# How a nanobody meets an ABM domain

The starting design is a nanobody (VHH) modelled against an ABM domain-containing protein from Actinomycetota, and it meets this target with both its CDR loops and one side of its framework. Every structure and binding outcome described here is a computational prediction, not a measurement.

Target sequence: MAVIETHTFRLRAGADEEAFLQTDKLVQTAFIANQPGFVRRTTARGIDREWIVIVLWRSDADATAAAAVPHDSVAAFAGFTEAVATKRYTTLD

Starting nanobody: QVQLQESGGGLVQPGGSLRLSCAASGRTIKGNALSWFRQAPGKEREFVAVAMWSLGMTFYADSVQGRFTVSRDDAKNTVYLQMNSLKPEDTAVYYCAILEGNYFFTFKEYWGQGTQVTVSA

Folding the sequences together gives this model.
């Protein structure tokens, strides 16, 4: 069963948005695109410094396995963020 | 236990240079992203630079791009911030940090205690 992960967060106060966006691109190109079961990832800007990243995985196991892999781009991405909330949903198709 | 200690701050005239050091103990800096932040009086802490050593990439805030350079000395387990062409707006306490986490959340933050940089005539 495919799963959708949502990651909502705020950028840390004083964060440089351009540097964050460059790091977000590296998470995509250098890490997550190479993970087994990855399907799609989208980053969107909200209001009041809120952001969302939405990831589609082929399975729950694939999402869980990817979350356990260390990577410099992921560590750098995490350093820009605060108030992170993560949810996972099973698709019905 | 990871500990970070900044040093090398001081008073410098506009246009001058300083090199800050961030000495790490408790583990190697290899395999971690290391960040520099700064906080001016009355302002929020702001991003300065992040080095992603395994990717060979470093990103800088727009305000310091071309003036600041991050480097490391693996033998000393130390990261440096070379600050050139300093301006009064660079006046702040500078911090190094290692933020451990997975993609979803940061579960450990390691911060140094900071070193003061003052740029004034």
């Amino acid at each position: 069963m495919a799963v959708i992960e949502t990651h909502t967060f705020r950028l840390r106060a004083g964060a440089d948005e351009e540097a964050f966006l460059q790091t977000d691109k590296l998470v995509q190109t250098a890490f997550i695109a190479n993970q087994p079961g990855f399907v799609r990832r989208t980053t969107a800007r909200g209001i009041d410094r809120e952001w969302i990243v939405i990831v589609l995985w082929r399975s729950d196991a694939d999402a869980t396995a990817a979350a356990a892999v260390p990577h410099d781009s992921v560590a750098a991405f995490a350093g820009f963020t605060e108030a992170v909330a993560t949810k996972r949903y099973t698709t019905l198709d | 236990q990871v500990q970070l200690q900044e040093s090398g701050g001081g008073l410098v005239q506009p246009g001058g240079s300083l090199r800050l050091s961030c000495a790490a103990s408790g583990r190697t800096i290899k395999g971690n992203a290391l960040s520099w932040f700064r906080q001016a009086p009355g302002k929020e802490r702001e991003f300065v630079a992040v080095a992603m050593w395994s990717l060979g990439m470093t990103f800088y805030a727009d305000s310091v791009q071309g003036r600041f350079t991050v480097s490391r000395d693996d033998a000393k387990n130390t990261v440096y911030l070379q600050m050139n062409s300093l301006k009064p707006e660079d006046t702040a306490v500078y911090y190094c940090a290692i933020l451990e986490g997975n993609y979803f959340f940061t579960f450990k933050e390691y911060w140094g205690q900071g070193t003061q940089v003052t740029v004034s005539a």

Residues are numbered sequentially along each chain, without an antibody numbering scheme.

In the binder's framework, F47 forms a backbone hydrogen bond with target G14 and rests against D16, A19 and F80. CDR2 lies across the target's helices: binder M52, M57 and F59 gather around target L26, while binder W53 and S54 hydrogen-bond to target D72. In CDR3, F104 and F105 reach the target's strands, and E109 forms a salt bridge with target R12.

Each mutant below is made from the best design so far and compared with it. All substitutions are in the binder.

## The far end of CDR3

What happens when F107V trades an aromatic ring in CDR3 for a small, branched side chain?

Result: The mutant ranks far better and is carried forward. F107 has no stable contact with the target, whereas V107 sits against target A78. Elsewhere, binder Y103 gains target F31, binder V50 gains target F80, and the backbone of binder L55 bonds to target D72, although some other contacts lapse. Such scattered changes suggest that removing the ring lets the whole nanobody settle differently.

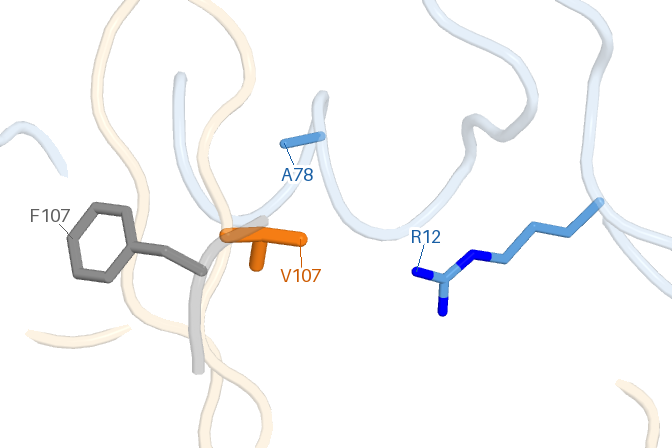
F107V near target R12 and A78, with the old binder laid onto the new pose, the old side chain in gray, the new one in orange and target residues in blue. These views use one predicted model apiece and draw its polar contacts as dashes; the text follows the consensus of the predictions, so the two can differ.

How does the larger ring system of F105W fare against the target's strands?

Result: It is disfavored by the calculation, so F105 stays. The phenylalanine lies among target H7, F9, F77, T81 and V84. Tryptophan adds A78 but gives up F9 and T81, and neighboring binder F104 loses target E5. The bulkier ring probably fits this largely nonpolar patch less well.

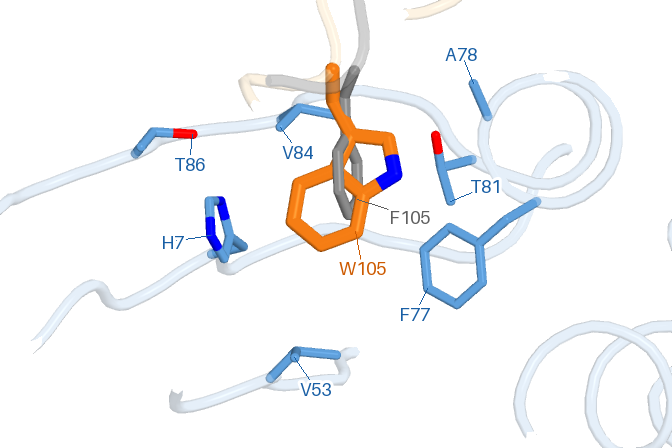
F105W among target H7, F77, A78, T81 and V84.

What about shortening one acidic side chain and adding another, with E100D and F105E?

Result: Predicted binding is sharply reduced, and the pair is dropped. Beforehand, binder E100 only grazes target A75, while F105 occupies the patch around target F9 and F77. The mutant cannot be placed reliably, so its contacts are unknown. Putting a charge into that greasy patch is a plausible cost, but the two substitutions are not tested separately.

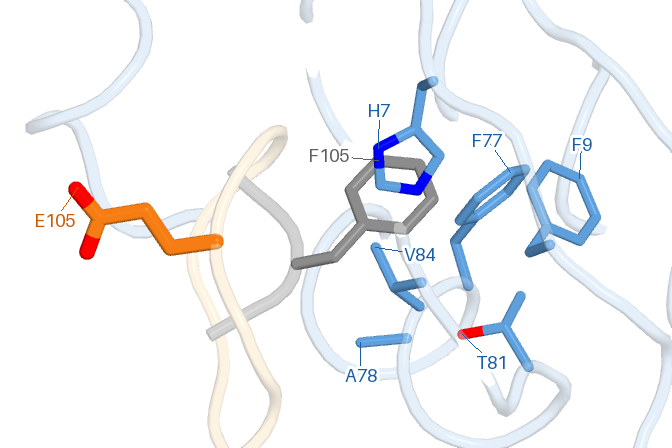
F105E with target H7, F9, F77 and V84.

## CDR2 and the flanks of CDR3

What do two beta-branched residues, L55I in CDR2 and F104V in CDR3, do together?

Result: The mutant ranks about the same, and neither substitution is kept. I55 holds on to target L26 and A30 but loses leucine's contacts with H71, D72 and S73, including the backbone hydrogen bond. V104 retains target A67 and lets go of E5 and H7. Binder S54 gains a hydrogen bond to target D72, which may offset these losses.

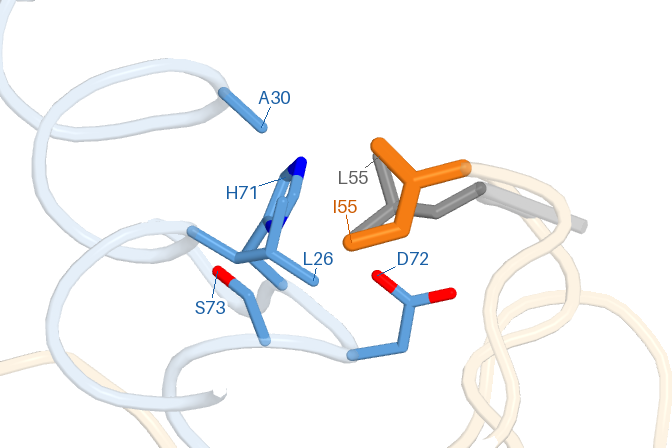
L55I beside target L26, A30, H71, D72 and S73.

How does the target respond to an aromatic ring at the base of CDR3, L99F?

Result: This substitution is predicted to boost binding and joins the best design so far. L99 only brushes target A75 and G79, whereas F99 lies against R12, A78 and G79. A flat ring plausibly suits this spot, since alanine and glycine leave the helix surface open and arginine can pack along an aromatic face. The loop also adjusts: binder Y103 gains target V27, while binder F105 withdraws from target H7, F9 and F77.

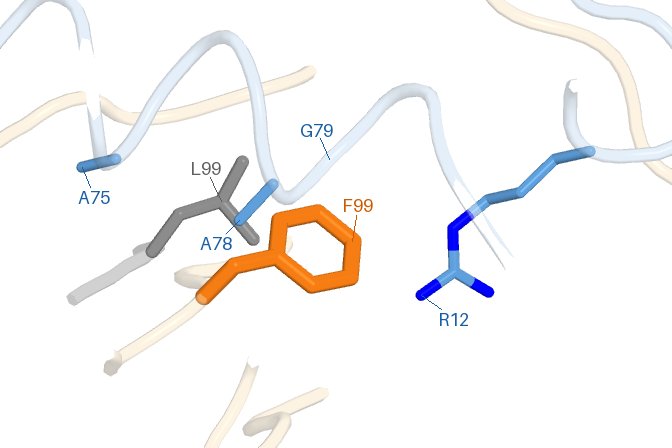
L99F with target R12, A75, A78 and G79.

What if two rings become aliphatic, through F59M in CDR2 and the reversal F99L?

Result: The calculation strongly disfavors the pair, and both phenylalanines remain. M59 keeps target Q22 and T23 but no longer reaches L26. L99 touches target A75 in place of R12, A78 and G79. The earlier comparison at position 99 suggests that the reversal contributes, but the share due to F59M is unknown.

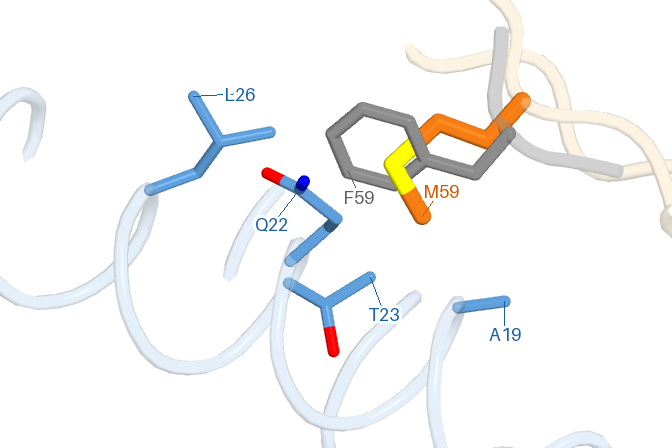
F59M alongside target A19, Q22, T23 and L26.

What does a much larger side chain in CDR2, L55W, bring?

Result: It ranks worse, leaving L55 in place. Tryptophan touches target L26 and A30 but loses H71, D72 and S73, along with the backbone bond to D72. Isoleucine gives up the same contacts in a mutant that ranks level, so that loss alone is an incomplete explanation. The extra bulk may disturb CDR3, where binder N102 loses its hydrogen bond to target A67 and binder Y103 loses target V27.

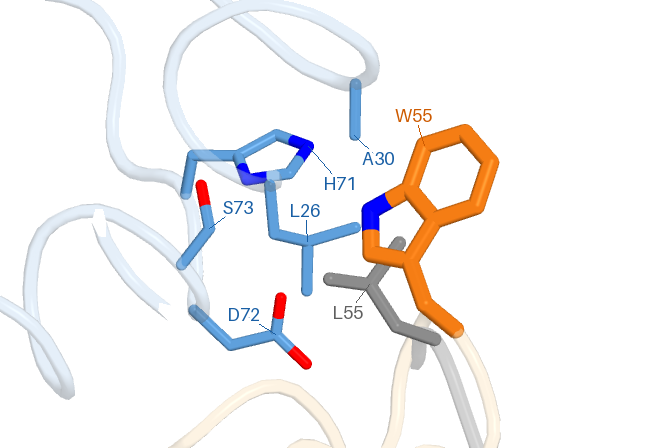
L55W near target L26, A30, H71, D72 and S73.

## The loops around target residues 67 to 75

What follows when N102R lengthens one CDR3 side chain and F104G removes another?

Result: Predicted binding is improved, and both substitutions are carried forward. N102 touches target A67 and bonds to its backbone, while R102 rests on A68. G104 only skims target H7 and T86, giving up phenylalanine's packing on E5, H7 and T86 and the backbone bond to T86. These contacts do not explain the gain, and neither substitution can be credited alone.

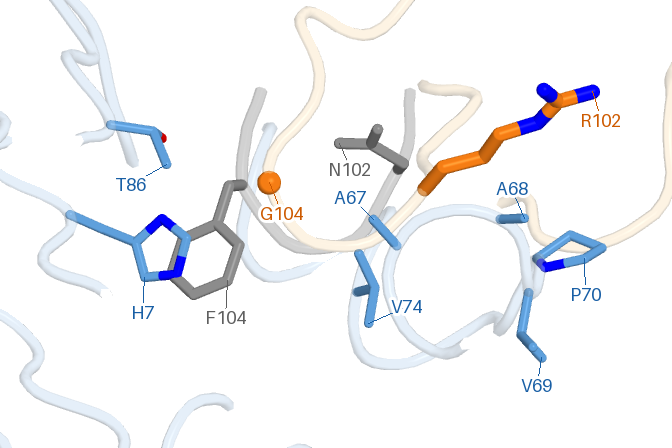
F104G and N102R with target H7, A67, A68, P70 and T86.

How does replacing two glycines, G31P in CDR1 and G101A in CDR3, play out?

Result: The mutant is favored by the calculation and becomes the best design so far. Both glycines make only glancing contacts around target P70, H71 and A75. A101 now sets its methyl group against target V74. P31 has no lasting contact, but its binder neighbor N32 gains target H71 and D72. Both substitutions restrict backbone freedom, so stiffer loops may contribute alongside the new packing.

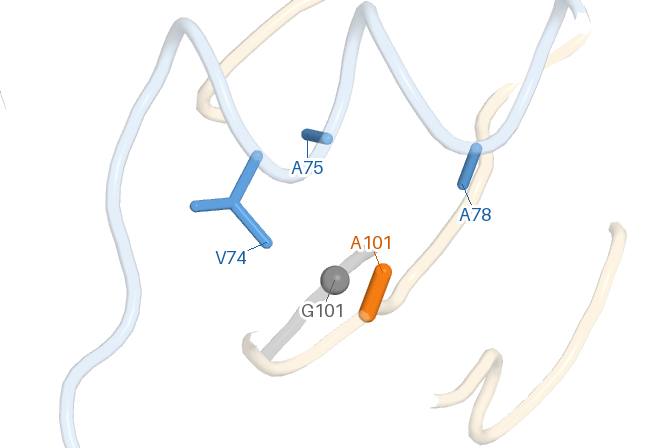
G101A next to target V74, A75 and A78.

Does it matter if S54N puts an amide in place of a hydroxyl in CDR2?

Result: Predicted binding is essentially unchanged, and serine stays. N54 keeps the backbone hydrogen bond to target D72 and adds a side-chain bond and packing with the same residue. Polar groups must shed water to pair up, which may be why the extra bond brings no clear benefit.

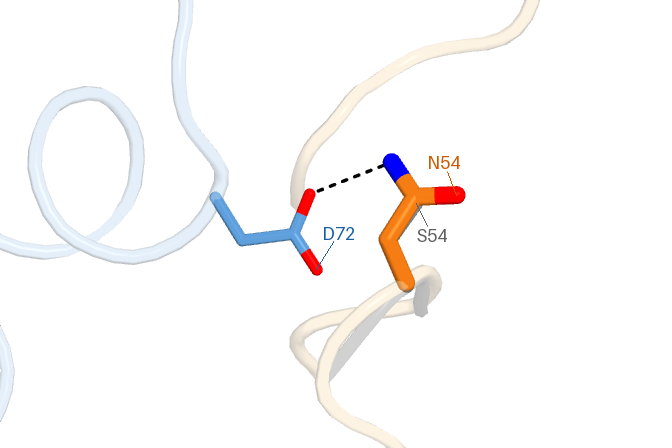
S54N beside target D72.

What is the effect of shrinking a CDR3 ring with F105V?

Result: The calculation has no clear preference, so F105 is retained. By now the phenylalanine only grazes target A67, and valine makes no persistent contact. With the ring already out of its earlier nonpolar patch, there seems little to lose. A position's role can change as the loop around it changes.

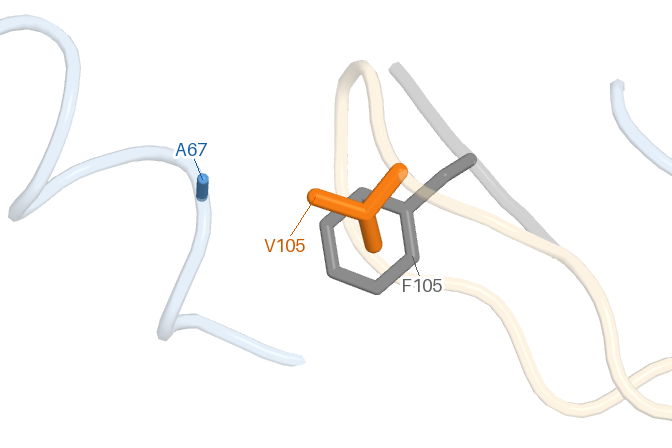
F105V with target A67.

## CDR3 from base to tip

What happens when F99A and Y103D exchange two CDR3 rings for a methyl group and an acid?

Result: The pair is predicted to diminish binding greatly and is discarded. Y103 nestles among target H7, V27, F31, I32, V55 and V74 and hydrogen-bonds to R41, in a pocket suited to a nonpolar ring with a polar tip. D103 holds none of these contacts. A99 keeps target A78 but loses R12 and G79. Emptying the pocket is probably costly, though its effect cannot be separated from that of F99A.

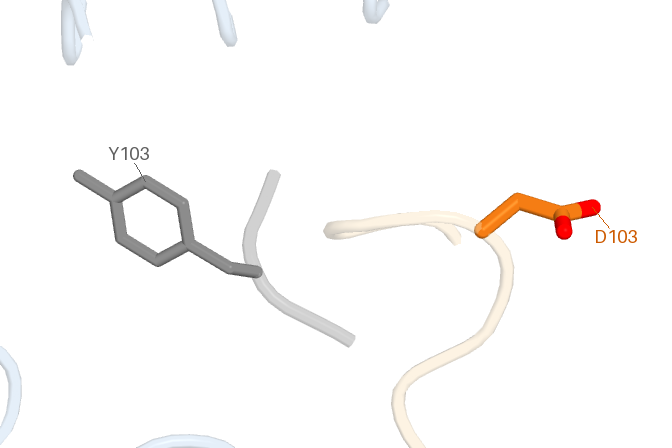
Y103D with the old binder laid onto the new pose and no target residue close enough to be drawn.

How does R102L, which removes a positive charge, compare?

Result: It ranks about level, and arginine remains. R102 lies along target A67, A68 and P70 and bonds to the backbone of A68. Leucine keeps the packing on A68 and P70, suggesting that neither the charge nor that hydrogen bond is essential here.

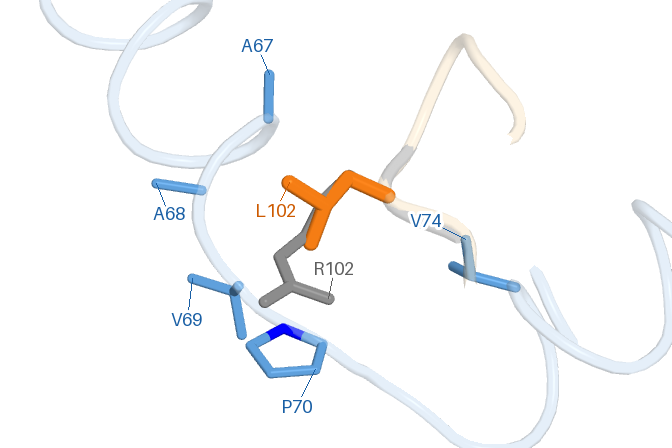
R102L beside target A67, A68 and P70.

What comes of placing a tyrosine next to binder Y103, with G104Y?

Result: Predicted binding is reduced, so glycine stays. At this stage G104 makes a backbone hydrogen bond to target T86. Y104 loses it and turns to target H7, V27 and R41, all partners of binder Y103, while binder R102 loses target P70. Fitting another ring beside an occupied pocket may strain the loop.

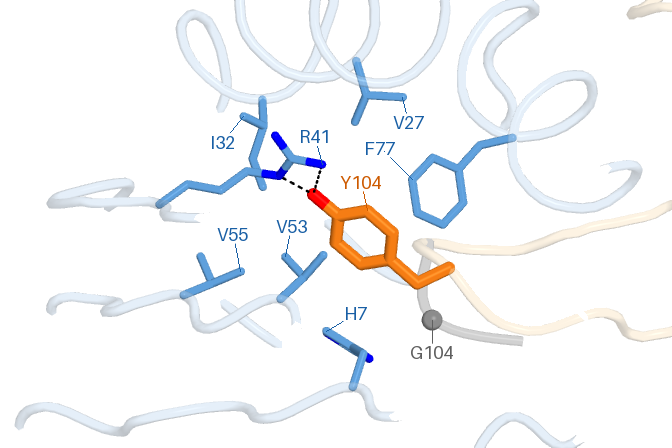
G104Y among target H7, V27, I32 and R41.

How do F99L and A101E, a smaller side chain and a new acid, fare together?

Result: This mutant ranks far worse and is set aside. L99 keeps target G79 but loses R12 and A78. E101 touches target A75 instead of V74, and binder R102 comes away from target A67, A68 and P70. A long, charged side chain may displace this stretch of loop, but the lost ring at position 99 probably also contributes.

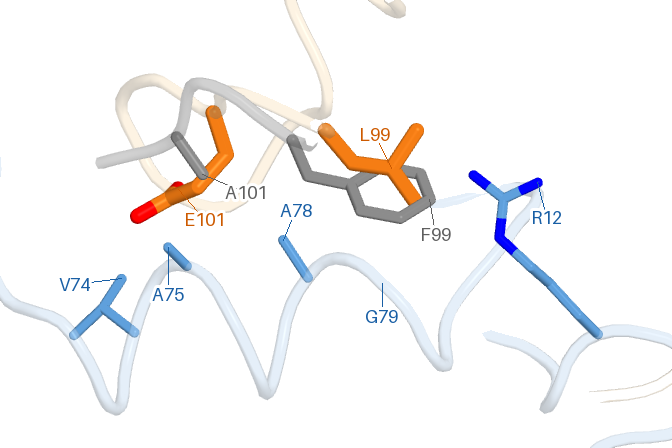
F99L and A101E with target R12, V74, A75, A78 and G79.

What does G104Q in CDR3 do when paired with F59L in CDR2?

Result: The ranking is much the same, and neither substitution is adopted. Q104 preserves glycine's backbone bond to target T86, adds a hydrogen bond to E5, and lies against E5, H7, A67 and T86. L59 keeps target Q22 but loses T23 and L26. A gain at one site may cancel a loss at the other, or both may matter little.

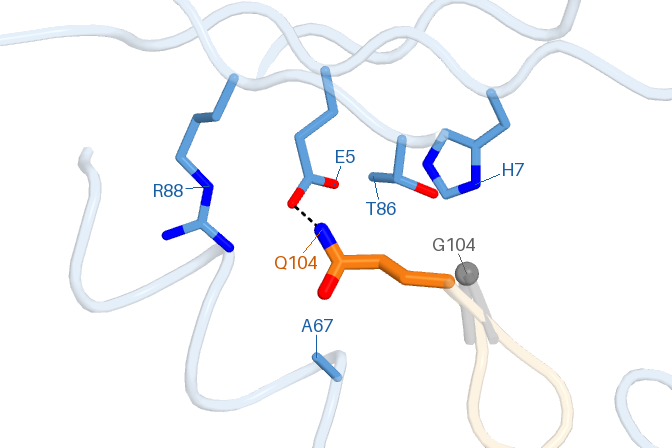
G104Q with target E5, H7, A67 and T86.

## The whole interface

The best design overall carries G31P, L99F, G101A, N102R, F104G and F107V. It ranks far better than the starting nanobody, and its interface is predicted with confidence.

Final nanobody: QVQLQESGGGLVQPGGSLRLSCAASGRTIKPNALSWFRQAPGKEREFVAVAMWSLGMTFYADSVQGRFTVSRDDAKNTVYLQMNSLKPEDTAVYYCAIFEARYGFTVKEYWGQGTQVTVSA

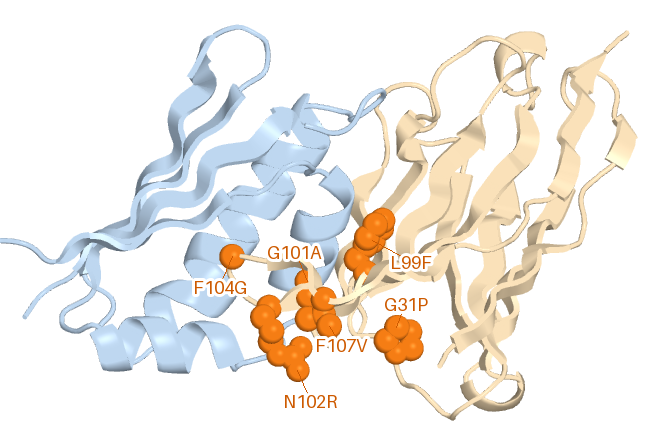
The final complex, with the target in pale blue, the binder in pale orange and the side chains that differ from the start as orange spheres.

## What this target wants from a binder

The predictions favor a CDR3 with aromatic anchors: F99 against target R12, A78 and G79, and Y103 in the mostly hydrophobic pocket beside target R41. Around them, compact residues do well. Valine is strongly preferred to phenylalanine at binder position 107, while A101 and G104 each arrive as part of a favored pair. Binder position 102 accepts leucine as well as arginine, and position 105 accepts valine once it has left its patch.

The rest of the modelled interface rests on binder F47 against target G14 and F80, binder M52, M57 and F59 around target L26, CDR2 backbone hydrogen bonds to target D72, and the salt bridge from binder E109 to target R12. Most of these binder residues are never varied, so their importance is inferred from contacts alone.

The calculations disfavor tryptophan at binder positions 55 and 105, tyrosine at 104, and loss of the ring at 99. Mutants that put an acid at 101, 103 or 105 all rank far worse, although each carries a second substitution. Overall, the predictions favor rings where the target has room for them, modest side chains nearby, and no new negative charge against its nonpolar surfaces.